The target is a bacterial DUF596 domain-containing protein.

Target sequence: MSEFQRLFAGRLWSVMSWEQLDAFWKRIGGEGWYVYAVGESVPAAPVTPEALAAFIEKIDALLRREHHHDYCGIVYADDLETPTFVKIFDPNNLGVSCGFSDNPPLPGWILSRVPPEDLKPAAPLPEGRRRWWRALFG

Starting minibinder sequence: QRILRIYLKGKKEAIRVIRQRKAAGEKVTINDVLEIAYEVYDKLGATNQHIERMINNAIPHLVKVMKQ

All structures and effects on binding described here are computed predictions, not measurements.

The first candidate changes isoleucine 30 to glutamine in the binder's second helix, and is predicted to be neutral. Ile30 rests against the target's Met16 and Tyr71, while glutamine reaches only Met16. The binder's Arg53 also gains a hydrogen bond to target Ser101. The starting design remains the baseline.

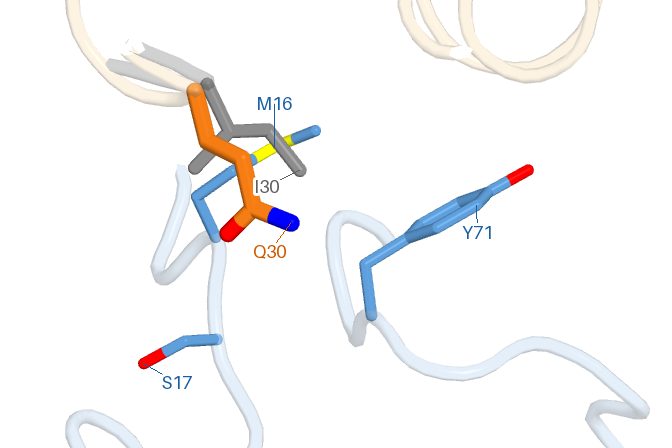
Isoleucine 30 to glutamine, with the old side chain in gray, the new one in orange, and target Met16, Ser17 and Tyr71 in blue. Throughout, dashed lines are the polar contacts of just the one model drawn; the text goes by what most predictions agree on, which may be fewer bonds.

Changing asparagine 48 to aspartate, in the third helix, is predicted to be deleterious. Asn48 hydrogen bonds to the backbone of target Ala9 and lies along Gly10 and Arg11. Aspartate's side chain cannot donate a hydrogen bond, which may matter, but this candidate is modelled too uncertainly to read its contacts.

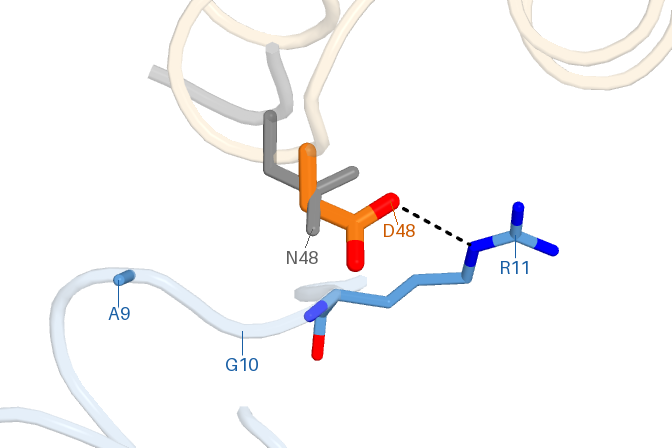
Asparagine 48 to aspartate, beside target Ala9, Gly10 and Arg11.

With isoleucine 59 to leucine, also in the third helix, predicted affinity is much higher. Both isomers sit against the target's Met16 and Tyr71, so the contacts alone do not explain the gain. Moving the branch one carbon outward may improve the fit, and leucine generally suits a helix better. This candidate becomes the baseline.

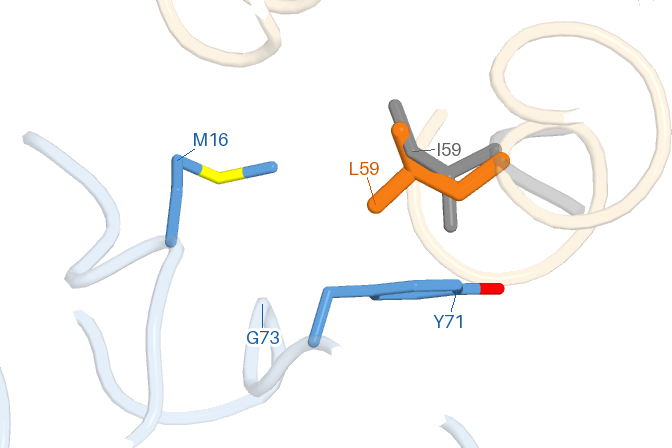
Isoleucine 59 to leucine, with target Met16, Tyr71 and Gly73.

In the first helix, isoleucine 3 to lysine together with tyrosine 7 to lysine is predicted to be severely damaging. Both original residues lean on target Phe100, whereas Lys3 only grazes Asp102 and Lys7 only grazes Gly99. The binder's Arg53 and Asn57 lose Phe100 as well. The pair probably dismantles a nonpolar cradle for that ring, though neither change can be blamed alone.

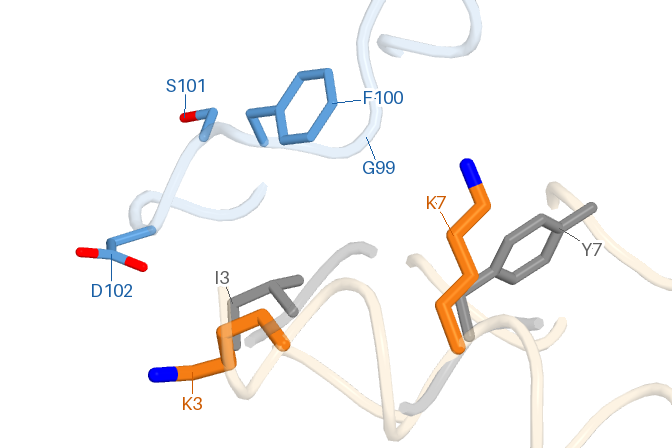
Isoleucine 3 and tyrosine 7, each to lysine, near target Gly99, Phe100 and Asp102.

A candidate with leucine 59 to histidine is predicted to bind far worse. Histidine still meets the target's Met16 and Tyr71, but binder Ile30 loses Tyr71 and binder Arg53 loses target Pro104. A flat, polar ring seems a poor substitute for leucine on this hydrophobic patch.

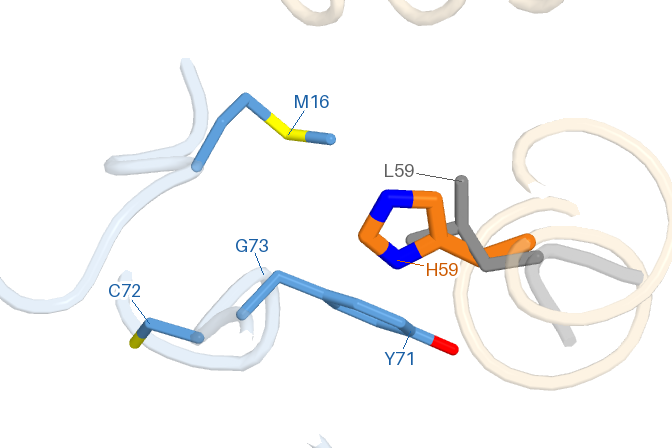
Leucine 59 to histidine, among target Met16, Tyr71, Cys72 and Gly73.

Pairing leucine 4 to lysine with tyrosine 7 to methionine makes predicted affinity much lower. Lys4 stays against target Phe100, as leucine does, but Met7 finds no stable partner, and the binder's Ile3 and Asn57 come away from the ring. Reduced cover for Phe100 is again a plausible cause, with each change's share unresolved.

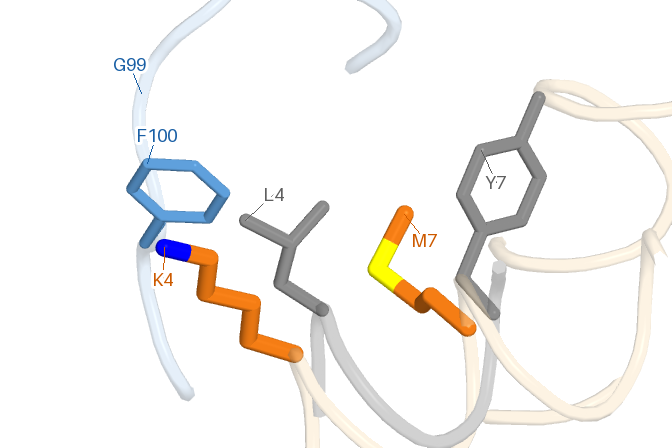
Leucine 4 to lysine and tyrosine 7 to methionine, by target Gly99 and Phe100.

Changing arginine 53 to phenylalanine, in the third helix, is predicted to be beneficial. Arginine lies against the target's Phe100, Pro104 and Pro105 and hydrogen bonds to the Ser101 backbone. Phenylalanine gives up that bond, keeps the other contacts and adds Leu94 and Gly95. In this background the extra packing apparently outweighs the losses, which include binder Asn57 leaving Phe100. Phe53 joins the baseline.

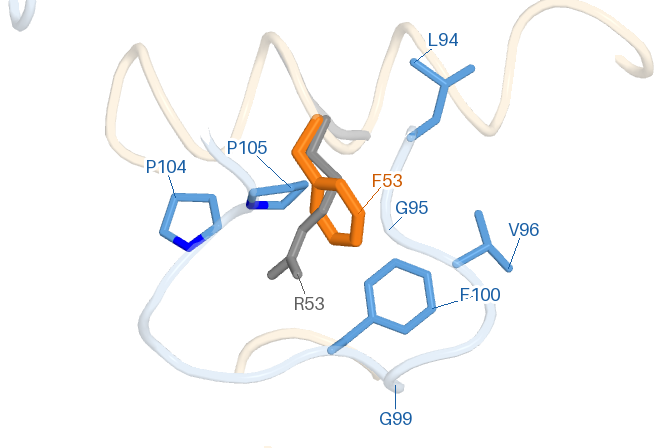
Arginine 53 to phenylalanine, with target Leu94, Gly95, Phe100, Pro104 and Pro105.

Leucine 59 to proline is predicted to be strongly deleterious. Proline keeps target Tyr71 but loses Met16, and the neighbouring binder Pro60 leaves target His69. Consecutive prolines probably distort the helix, and contacts gained elsewhere do not compensate.

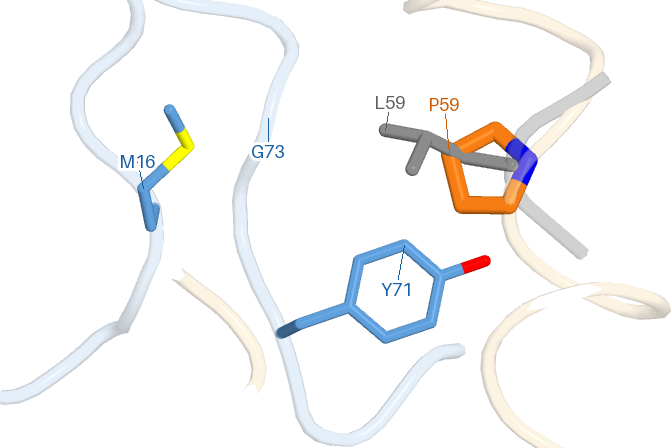
Leucine 59 to proline, facing target Met16, Tyr71 and Gly73.

A candidate combining asparagine 56 to isoleucine with lysine 67 to arginine, both in the third helix, is predicted to bind better. Asn56 touches the target's Tyr76 and Leu94 and hydrogen bonds to the tyrosine. Isoleucine forgoes that bond but extends the contact to Ile74 and Phe89, while binder Asn57 loses its bond to the Leu94 backbone. Arg67 preserves lysine's salt bridge to target Asp70. The hydrophobic fit at 56 looks the likelier cause, though this pair alone cannot show it. Both changes enter the baseline.

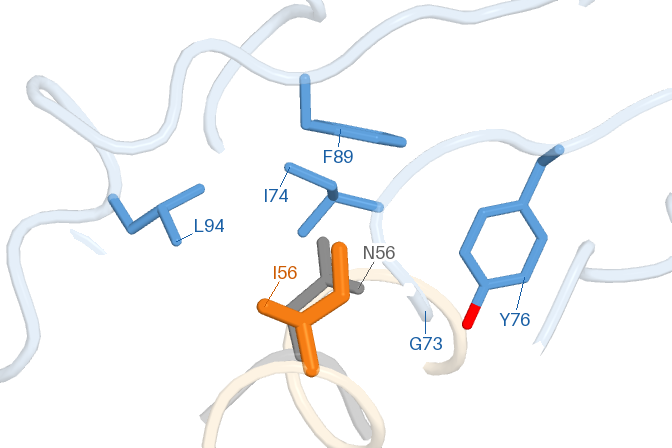
Asparagine 56 to isoleucine, among target Ile74, Tyr76, Phe89 and Leu94.

Phenylalanine 53 to tyrosine leaves predicted affinity about the same. In the current baseline, Phe53 contacts the target's Gly95, Val96, Gly99, Phe100 and Pro105. Tyrosine drops Val96 and Gly99 and adds a hydrogen bond to the Gly95 backbone, with no evident net return. Phe53 stays.

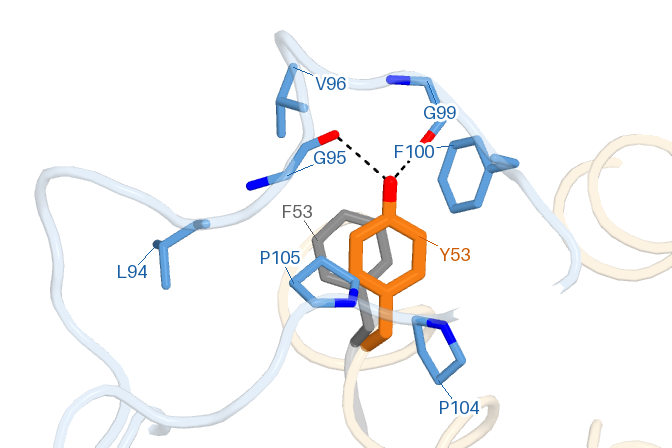
Phenylalanine 53 to tyrosine, near target Gly95, Val96, Phe100 and Pro105.

Changing isoleucine 56 to valine is predicted to be damaging. Valine retains the target's Ile74, Tyr76 and Leu94 but, one carbon shorter, no longer reaches Phe89. This suggests that the site needs reach as well as nonpolar character.

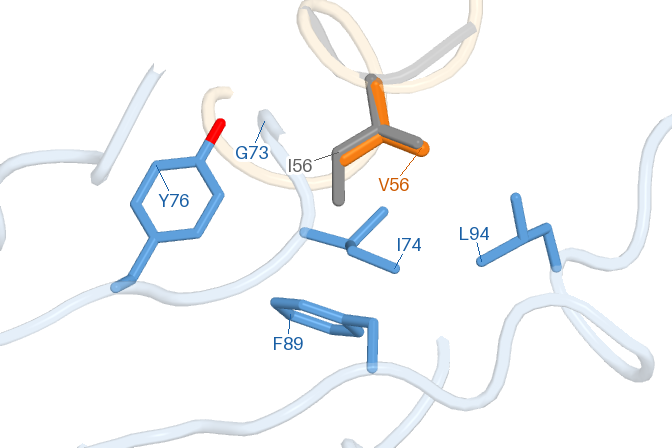
Isoleucine 56 to valine, with target Ile74, Tyr76, Phe89 and Leu94.

Tyrosine 38 to phenylalanine, in the second helix, combined with asparagine 48 to tyrosine is predicted to be tolerated, without gain. Either ring at 38 lies against target Arg11. Tyr48 stays on Gly10 and Arg11 but lacks the bond to the Ala9 backbone. Its broad ring, or the change at 38, may offset that loss. Neither is carried forward.

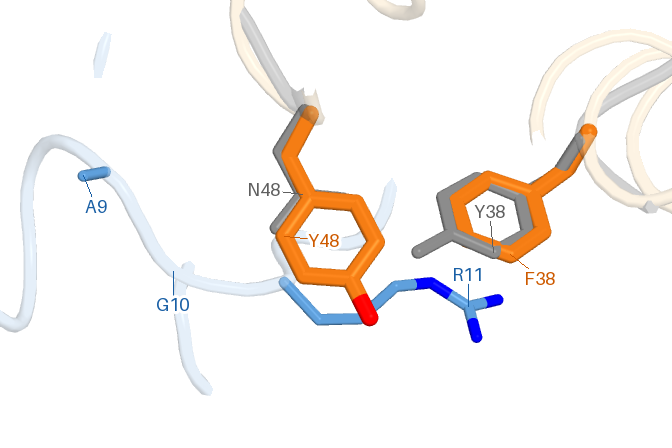
Tyrosine 38 to phenylalanine and asparagine 48 to tyrosine, along target Ala9, Gly10 and Arg11.

Returning arginine 67 to lysine is predicted to be neutral. Both form the salt bridge with target Asp70, so either positive side chain seems to serve. This points to Ile56 as the source of the earlier paired gain. The baseline keeps Arg67.

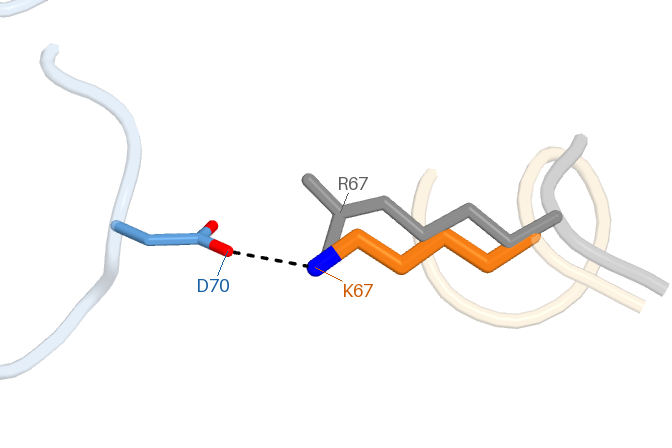
Arginine 67 to lysine, opposite target Asp70.

With asparagine 48 to leucine, predicted affinity is lower. Leucine still touches the target's Gly10 and Arg11, but its side chain cannot hydrogen bond to Ala9. Taken with aspartate, this suggests that the amide is useful, although the candidate carrying Tyr48 and Phe38 manages without it.

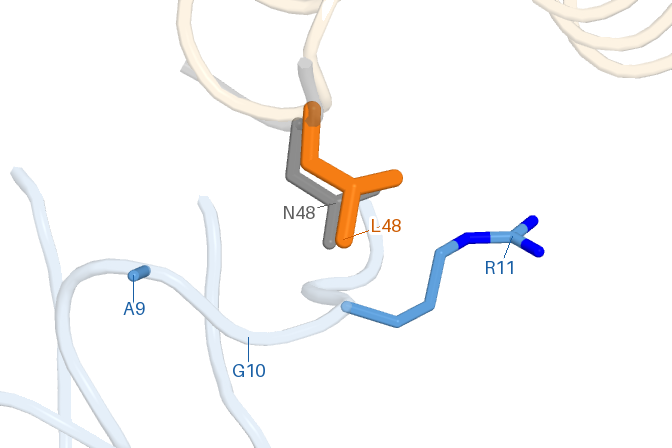
Asparagine 48 to leucine, beside target Ala9, Gly10 and Arg11.

A candidate with phenylalanine 53 to serine is predicted to bind about as well as the baseline, which stands. Serine keeps only target Pro105, giving up Gly95, Val96, Gly99 and Phe100. The contacts do not explain why this costs so little.

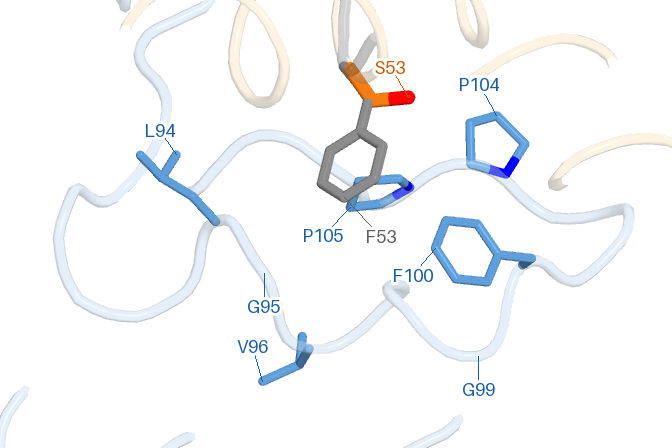
Phenylalanine 53 to serine, with target Gly95, Val96, Gly99, Phe100 and Pro105.

Asparagine 31 to leucine, in the second helix, together with isoleucine 56 to valine is predicted to be highly damaging. Either residue at 31 touches target Met16, and Val56 again falls short of Phe89. The drop exceeds that for valine alone, so Leu31 probably adds a cost, though its contacts reveal no reason.

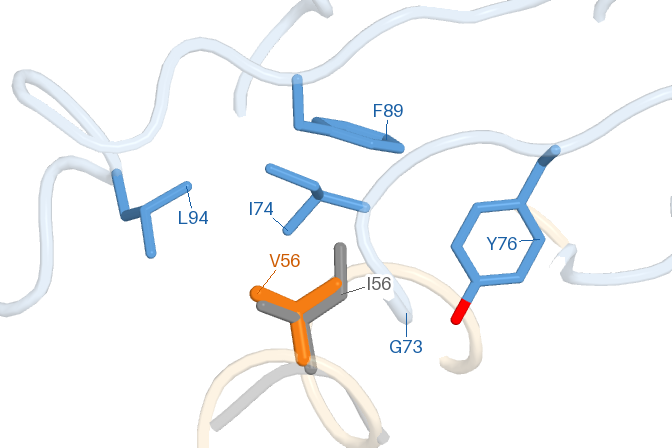
Isoleucine 56 to valine, near target Ile74, Tyr76, Phe89 and Leu94.

Taking phenylalanine 53 back to arginine is predicted to be neutral. Arginine keeps target Pro105, trades the ring's other partners for Phe89 and Leu94, and hydrogen bonds to the backbones of Asn93 and Leu94. Phenylalanine's earlier advantage thus appears to depend on context, perhaps fading once binder Ile56 supplies nonpolar packing nearby. The baseline is unchanged.

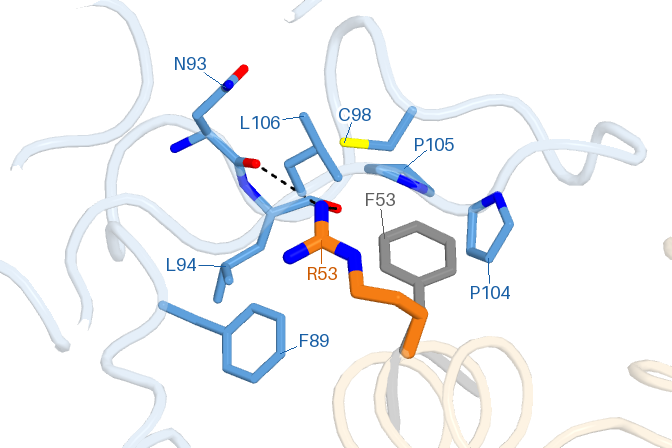
Phenylalanine 53 to arginine, among target Phe89, Asn93, Leu94 and Pro105.

Changing tyrosine 7 to arginine is predicted to be tolerated, with no advantage. Tyrosine rests on target Phe100, while arginine only brushes Cys98, Gly99 and Phe100, and binder Ile3 shifts from Phe100 to Asp102. Tyr7 is kept but seems dispensable here, so lost Phe100 contact may not fully explain the earlier first-helix pairs.

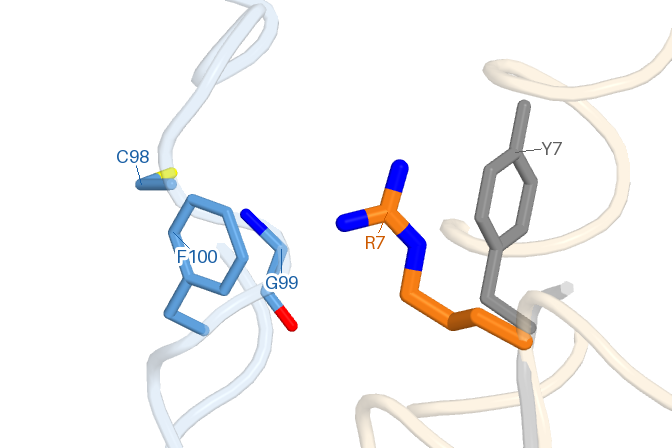
Tyrosine 7 to arginine, by target Cys98, Gly99 and Phe100.

Leucine 34 to phenylalanine, in the second helix, with phenylalanine 53 to isoleucine is predicted to be advantageous. Leu34 touches the target's Ser14 and Met16, and the larger ring also reaches Trp13 and Tyr76. Ile53 keeps Pro105 and exchanges its other contacts for Phe89. Hydrogen bonds also appear from binder Asn31 to target Gln20 and from binder Asn48 to the target's Gly10 backbone. Given the tolerance at 53, Phe34 is the likelier contributor, but no candidate isolates it. Both changes are kept.

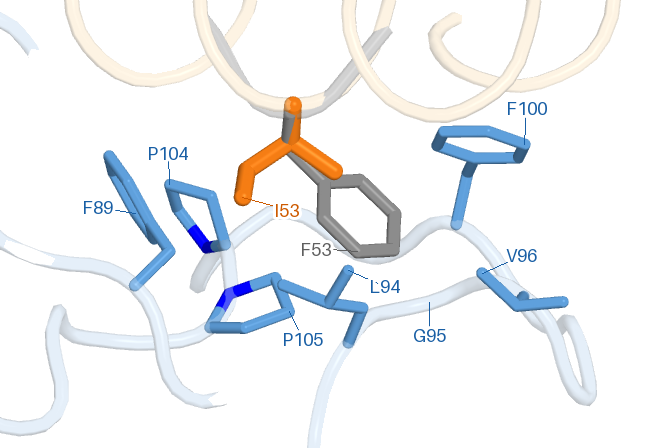
Phenylalanine 53 to isoleucine, with target Phe89, Leu94, Phe100 and Pro105.

This candidate ranks best overall, with a confidently modelled interface and a predicted affinity far above the start's. It differs from the starting design by Phe34, Ile53, Ile56, Leu59 and Arg67.

Final sequence: QRILRIYLKGKKEAIRVIRQRKAAGEKVTINDVFEIAYEVYDKLGATNQHIEIMIINALPHLVKVMRQ

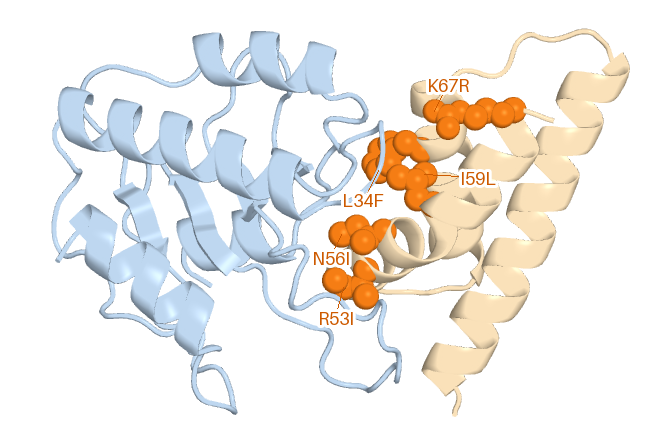
The whole final complex, with the target in pale blue, the binder in pale orange and the side chains that differ from the start as orange spheres.

Against this target, the predictions chiefly favor well-fitted aliphatic side chains on the binder's third helix. Position 59, on target Met16 and Tyr71, does much better with leucine than with isoleucine, histidine or proline. Position 56 does best with isoleucine, which spans target Ile74, Tyr76, Phe89 and Leu94 where valine falls short. Phenylalanine at 34, reaching target Trp13 and Tyr76, is favored at least alongside Ile53.

Around that core, the predictions favor asparagine at binder position 48 against the target's Ala9 backbone, and accept either lysine or arginine at 67 opposite target Asp70. Position 53 takes small, aromatic or positively charged side chains once Ile56 is present. The first helix is safest with nonpolar residues at 3 and 4 against target Phe100, although position 7 tolerates arginine. The predictions argue against lysine at 3 or 4 combined with loss of Tyr7, aspartate or leucine at 48, and Leu31 paired with Val56.